Biochemist: The target is a PemK-like protein: MLISFLRKILGGPTEAPTRSGVSKKPAAPRPPAPQPRPPRHLPTRDRGRTIDYAPDLDGDADPGEIVWTWVPYEDDPSQGKDRPVLVVGRDGRTLLGLMLSSQSERDGQRNWLALGAGDWDRTQRPSWIRLDRVLEVDEDGIRREGAILDRDRFNRVAATLRSEYGWA

The starting antibody Fv, numbered sequentially along each chain, is: VH: EVQLVQSGAEVKKPGSSVKVSCKASGGTSRYYIISWVRQAPGQGLEWMGAIYPHYGDTNYAQKFQGRVTITADESTSTAYMELSSLRSEDTAVYYCARSIDDEPPPPYWGQGTLVTVSS VL: NFMLTQPHSVSESPGKTVTISCTRSSGDIVMYDVQWYQQRPGSAPTTVIYENNKRPSGVPDRFSGSIDSSSNSASLTISGLKTEDEADYYCQSYDDINKEYIFGGGTKLTVL

Here is the predicted structure of the unmutated complex.
Amino acid sequence: MLISFLRKILGGPTEAPTRSGVSKKPAAPRPPAPQPRPPRHLPTRDRGRTIDYAPDLDGDADPGEIVWTWVPYEDDPSQGKDRPVLVVGRDGRTLLGLMLSSQSERDGQRNWLALGAGDWDRTQRPSWIRLDRVLEVDEDGIRREGAILDRDRFNRVAATLRSEYGWA
Amino acid sequence: EVQLVQSGAEVKKPGSSVKVSCKASGGTSRYYIISWVRQAPGQGLEWMGAIYPHYGDTNYAQKFQGRVTITADESTSTAYMELSSLRSEDTAVYYCARSIDDEPPPPYWGQGTLVTVSS
Amino acid sequence: NFMLTQPHSVSESPGKTVTISCTRSSGDIVMYDVQWYQQRPGSAPTTVIYENNKRPSGVPDRFSGSIDSSSNSASLTISGLKTEDEADYYCQSYDDINKEYIFGGGTKLTVL
């Protein structure tokens, strides 16, 4: 069972994705889940929305929660990488997210914002968040581990989206 | 497929400058980075700097600061590396490489350009 | 800048296993991803390991990477050596003080 962890020595969690929350409602028969669409990158300015801090670990993923998903590479979509993603909005079952990186060469680049460390990275490496491209992520294709970005840091991200990327 | 084609080999005199080009084809993202890496004969790899063409931002290795200039023309998908005040130790193969920011190491390298600096 | 120190050369017989070390002189190696490049004579480098231990598509699983925080080093391990593995190998990491990439000095692998 530890074999699944070998691909994540310095990164985020290595467990298989689960979509979970604590639910007290009776289970109904579920229709077959649609196949999750692969995440895709869009220019952040082209996908502008109202952004409000509303993390809630029960039920669906909401703005402020950090989730994990596999993200295809833009120049080679046959390959990709598991990434932590900050949820910043939603459109139905499609989440809008900004991906995080622990690579410090992001520091000082205008399209990245320093976030510091948090619960999404077991090694506690500082993280940066990509501002200029948003991800559309099918909610059925995420893994949730309960990490929440605090309000103060979320507010800095939101302010930048409003001032520089046309969000409301 | 992304392909990078570099300009041809050059022979230069000490004290002059060289400008190597790197033309990309096949890429779909505008959020790419072009890096320049050189290798002197029988020596190892040495990172020189990079450009983020969409923003025009550059970053240079400390060793080359003041002698290297990296530019890009998005309309032709071409990046340029100019090295000035050439000396014999600048004889090397110069590579460009394309990546997307925060994606793993550049999957696409140019073929290399031999620059020979001799009197 | 820090240095990434590699042995100048290593050799081993076909079918055996070789390990190439890469020791970081300052800063904590676990904080910055290590890449490994293979270069055959006359060719551009190619990536055999990225992000410490991941393989690009097309790289055989006999190539593996690891990090040892106690020795502040990375390692490239090639098992089941083949003559086609004879090449120069470079590790690479990031210098966040000077904002530049640093390569190791390179290791010539000879397969006897």

Structural biologist: All structures and outcomes here are predicted rather than measured, so real binding may differ.

Biochemist: The first step is light Y94→R, in CDR-L3. What happens?

Structural biologist: It ranks about level with the starting design, which remains the parent sequence. The tyrosine rests against target S104 and E105. Arginine keeps only E105, while light D96 gains a hydrogen bond to target S104, perhaps offsetting the loss.

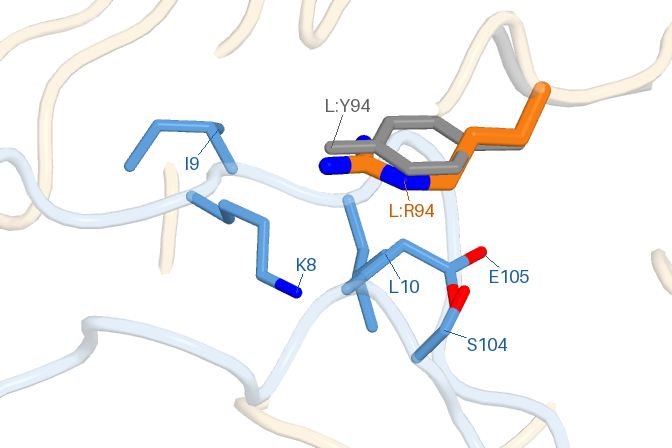
Light Y94→R near target S104 and E105, with the old binder overlaid on the new pose, the old side chain gray, the new one orange and target residues blue. Only one of the repeated predictions is pictured each time, with dashes for its possible hydrogen bonds; only those that persist from model to model count as bonds in the text.

Biochemist: What about heavy P107→I, in CDR-H3?

Structural biologist: That ranks higher and becomes the parent sequence. Neither residue has a lasting target contact, but the pose shifts. Light S57 and D96 gain hydrogen bonds to target D76 and S104, respectively, while light D33 loses its salt bridge to target R125. Removing proline may let the loop settle differently, an indirect effect.

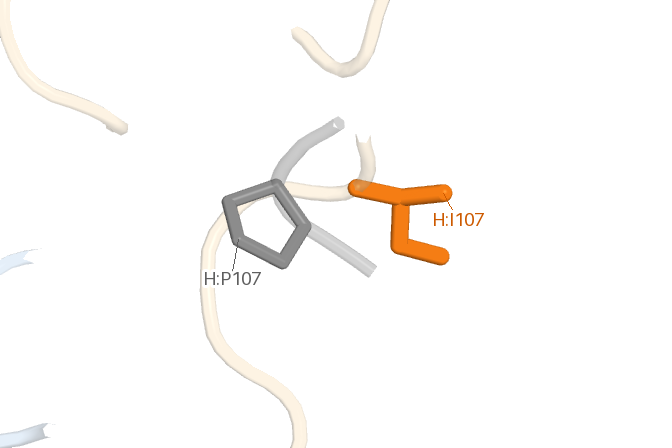
Heavy P107→I, with no target residue near enough to draw.

Biochemist: Next come heavy P53→L in CDR-H2, light M31→F in CDR-L1 and light K54→H in CDR-L2, together.

Structural biologist: The combination ranks higher, and all three carry forward. Heavy 53 has no steady contact before or after. Light 31 leaves target R125, and light 54 stops grazing target Y73, G80 and K81. As the pose adjusts, heavy Y52 hydrogen-bonds to target R133 and heavy Y31 meets target D132, though heavy D101 loses a salt bridge to target R106. No single edit can take the credit.

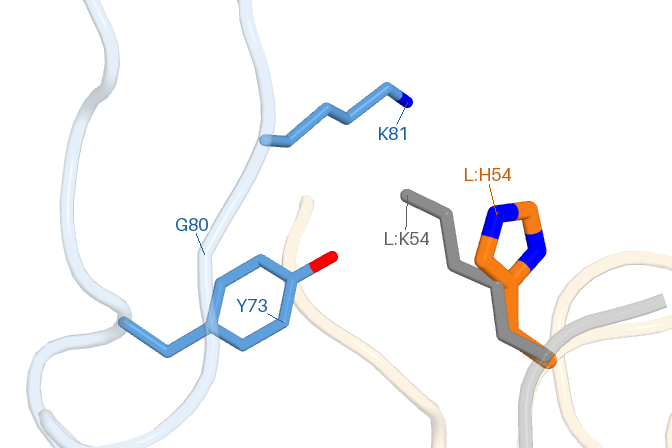
Light K54→H beside target Y73, G80 and K81.

Biochemist: And light F31→M, restoring the methionine?

Structural biologist: The ranking hardly moves, so phenylalanine stays. Neither side chain steadily touches the target in this pose. That suggests the previous gain owes more to one or both of the other edits.

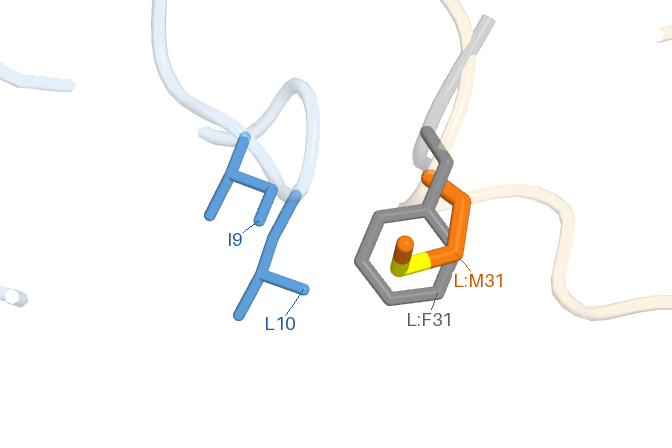
Light F31→M with target I9 and L10.

Biochemist: How does light D96→A, in CDR-L3, fare?

Structural biologist: It ranks about the same and is not kept. Both residues only brush target S104, so the carboxylate seems dispensable here. Light K99 picks up a hydrogen bond to the backbone of target D107, without evident benefit.

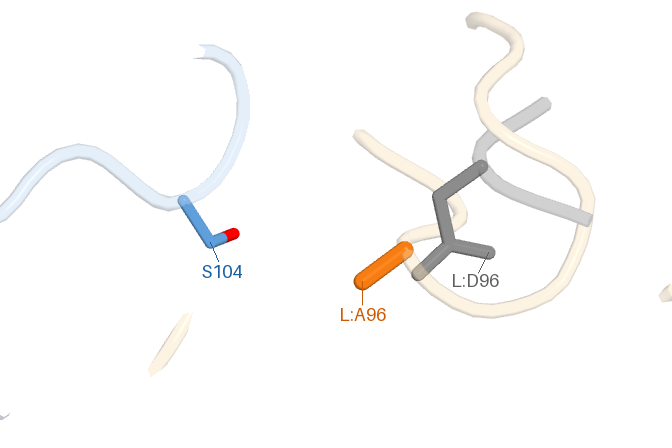
Light D96→A next to target S104.

Biochemist: This step combines heavy R98→A and I100→L in CDR-H3 with light S57→I in CDR-L2. What follows?

Structural biologist: It ranks far lower, and the parent sequence stands. Alanine cannot replace the salt bridge from heavy R98 to target D75. Leucine at heavy 100 still touches target D75 but loses E74. Light 57, stripped of its hydroxyl, trades hydrogen bonds to target D76 and S78 for contact with Q79. The pose moves too. Losing polar partners for this acidic loop is a plausible cause, though the edits are not separated.

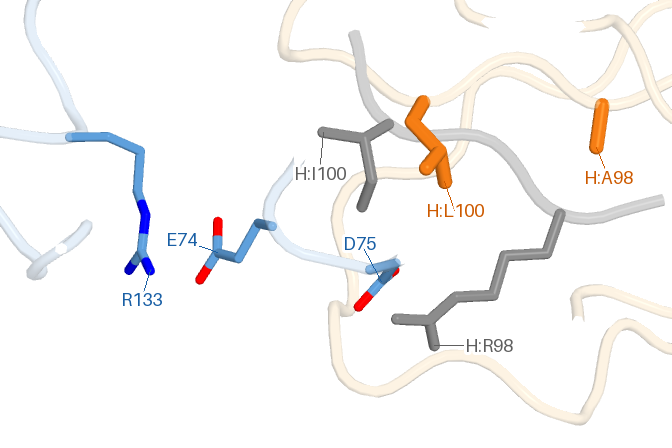
Heavy I100→L and R98→A with target E74, D75 and R133.

Biochemist: What does the framework edit light Y50→S do?

Structural biologist: The design ranks higher and is the new parent sequence. The tyrosine lies against target Y73 and hydrogen-bonds to Q79, whereas serine holds on to neither. In the shifted pose, the backbones of heavy T28 and S29 hydrogen-bond to target D75, while bonds from heavy S29 to target E74 and heavy Y52 to target R133 disappear. Removing the bulky ring may allow a better overall fit, even at the cost of its own contacts.

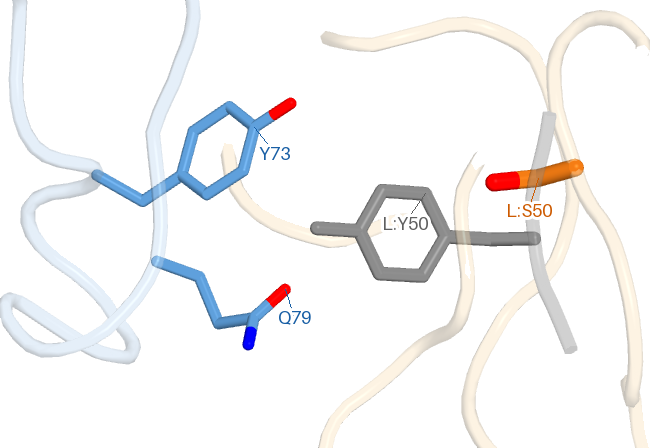
Light Y50→S beside target Y73 and Q79.

Biochemist: And light Y94→F, back in CDR-L3?

Structural biologist: Its rank is essentially unchanged, so tyrosine stays. Phenylalanine covers target S104 and E105 just as tyrosine does, suggesting the hydroxyl adds little. Since arginine is also tolerated in an earlier background, even the ring may be optional.

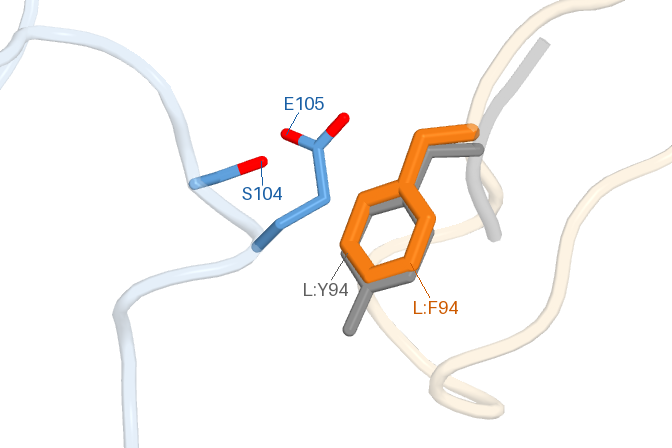
Light Y94→F with target S104 and E105.

Biochemist: What comes of heavy Y31→H, in CDR-H1?

Structural biologist: It ranks alongside the parent sequence and is left behind. Tyrosine leans on target R133, while the smaller histidine hydrogen-bonds to target R130 instead. Heavy Y52 also loses touch with target Q109. It looks like an even exchange.

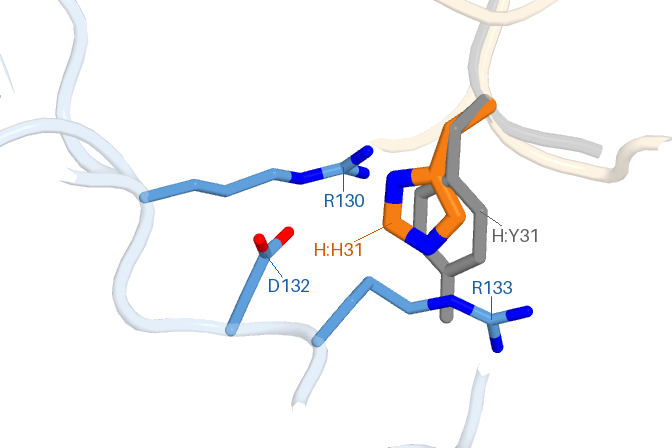
Heavy Y31→H near target R130, D132 and R133.

Biochemist: How about heavy Y52→D, in CDR-H2?

Structural biologist: There is no clear change in rank, and tyrosine is retained. The shorter aspartate gives up both the contact with target Q109 and the hydrogen bond to N111, and heavy D102 loses its bond to target W112. The contacts don't explain why this costs so little.

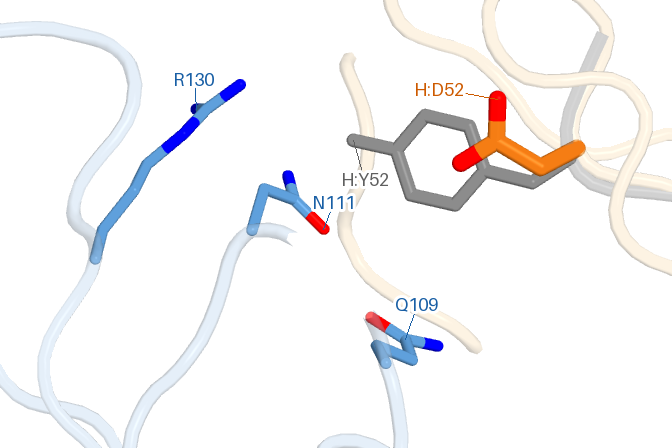
Heavy Y52→D with target Q109, N111 and R130.

Biochemist: Then light Y32→K, in CDR-L1?

Structural biologist: That ranks about the same, leaving the parent sequence as it is. Ring and charged chain alike merely skim target S104, so this position probably asks little of its side chain.

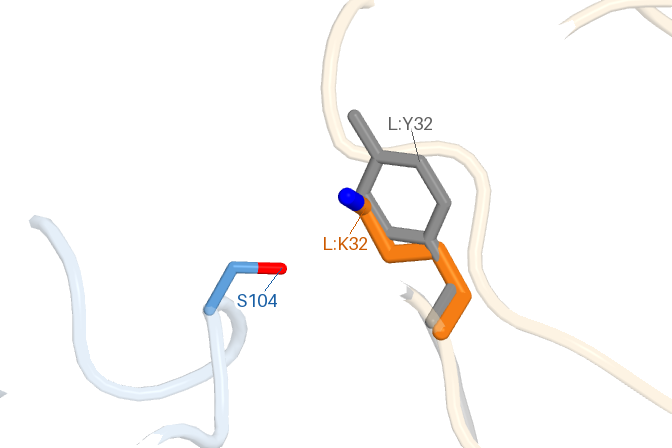
Light Y32→K beside target S104.

Biochemist: And its neighbour, light F31→Y?

Structural biologist: The two rank about equally, and phenylalanine remains. In the current pose either ring sits against target R125. The added hydroxyl finds no new partner, which may be why it makes no difference.

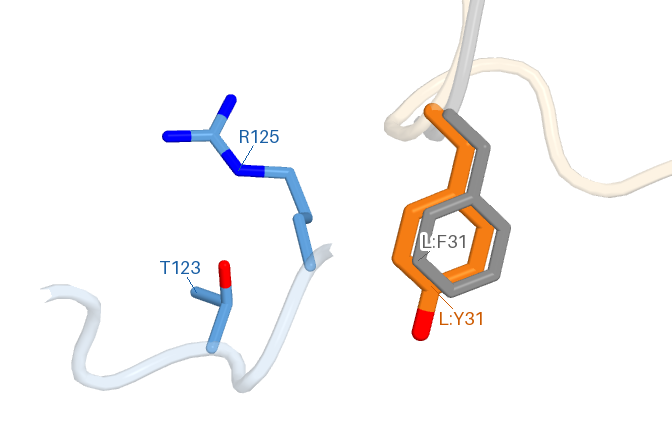
Light F31→Y near target T123 and R125.

Biochemist: What happens with heavy T28→Y in CDR-H1, heavy Y55→Q in CDR-H2 and heavy R98→N in CDR-H3?

Structural biologist: Together they rank far lower, and none is kept. The pose changes, and heavy 28 loses its contact with target E74 and its backbone hydrogen bond to target D75. Glutamine at heavy 55 stays with target R110 but lacks the tyrosine's contacts with target N111 and D132. Asparagine at heavy 98, short and neutral, loses the salt bridge to target D75. Both steps that remove this arginine fall sharply, which implicates it without isolating it.

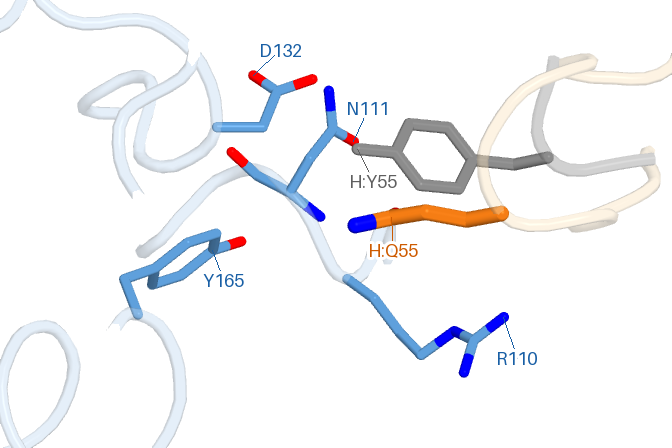
Heavy Y55→Q with target R110, N111, D132 and Y165.

Biochemist: What about heavy E103→D, in CDR-H3?

Structural biologist: It ranks on a par with the parent sequence, which keeps glutamate. Aspartate preserves the salt bridges to target K81, R83 and R106 and still touches target Y73, hydrogen-bonding to it in place of Q103. Charge seems to matter more than reach, although no neutral residue is tried here.

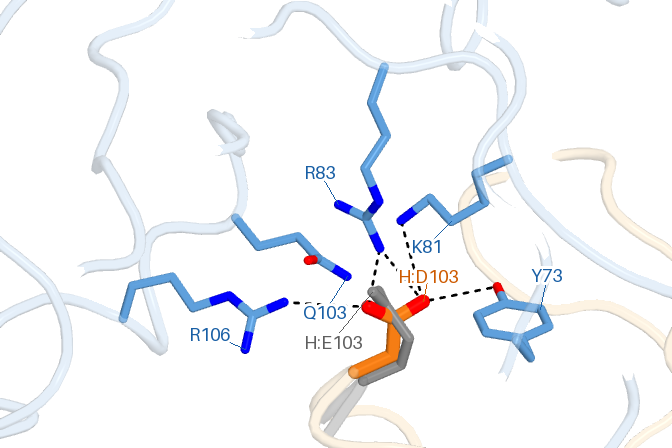
Heavy E103→D among target Y73, K81, R83, Q103 and R106.

Biochemist: Which design is best overall?

Structural biologist: The one carrying heavy P53→L and P107→I with light M31→F, Y50→S and K54→H. It ranks far higher than the start, and its interface is predicted with confidence.

Its sequence is: VH: EVQLVQSGAEVKKPGSSVKVSCKASGGTSRYYIISWVRQAPGQGLEWMGAIYLHYGDTNYAQKFQGRVTITADESTSTAYMELSSLRSEDTAVYYCARSIDDEPPPIYWGQGTLVTVSS VL: NFMLTQPHSVSESPGKTVTISCTRSSGDIVFYDVQWYQQRPGSAPTTVISENNHRPSGVPDRFSGSIDSSSNSASLTISGLKTEDEADYYCQSYDDINKEYIFGGGTKLTVL

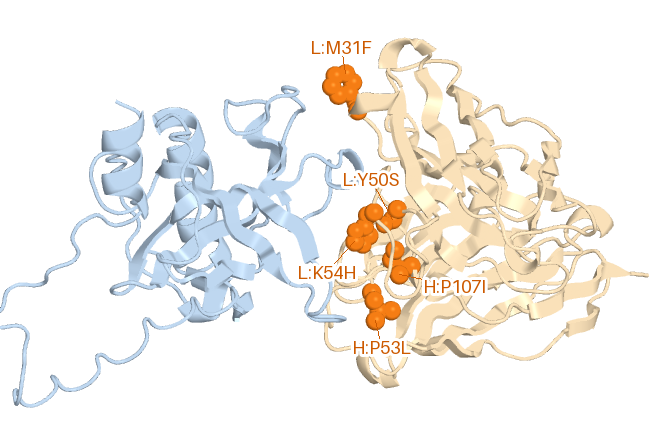
The final complex, with the target pale blue, the binder pale orange and side chains that differ from the start as orange spheres.

Biochemist: So what does this target want from a binder?

Structural biologist: The predictions favor a CDR-H3 that matches two oppositely charged patches. At the target's acidic loop, heavy R98 pairs with target D75, supported by backbone hydrogen bonds from heavy T28 and S29, while the small, polar light S57 bonds to target D76 and Q79. The basic patch takes carboxylates: heavy D102 meets target R106 and R130, and either acid at heavy 103 meets target K81, R83 and R106.

Around these, salt bridges join heavy D57 to target R110, light E51 to target K81 and light K99 to target D107. The ring of heavy Y55 lies along target R110 and N111, and light Y101 engages target E105. Heavy 31 and 52 and light 31, 32, 94 and 96 tolerate the replacements tried.

The predictions also favor serine over tyrosine at light 50 and isoleucine over proline at heavy 107, apparently through the pose they allow. They disfavor combinations that strip partners from the acidic loop, especially those that replace heavy R98 with a short, neutral side chain.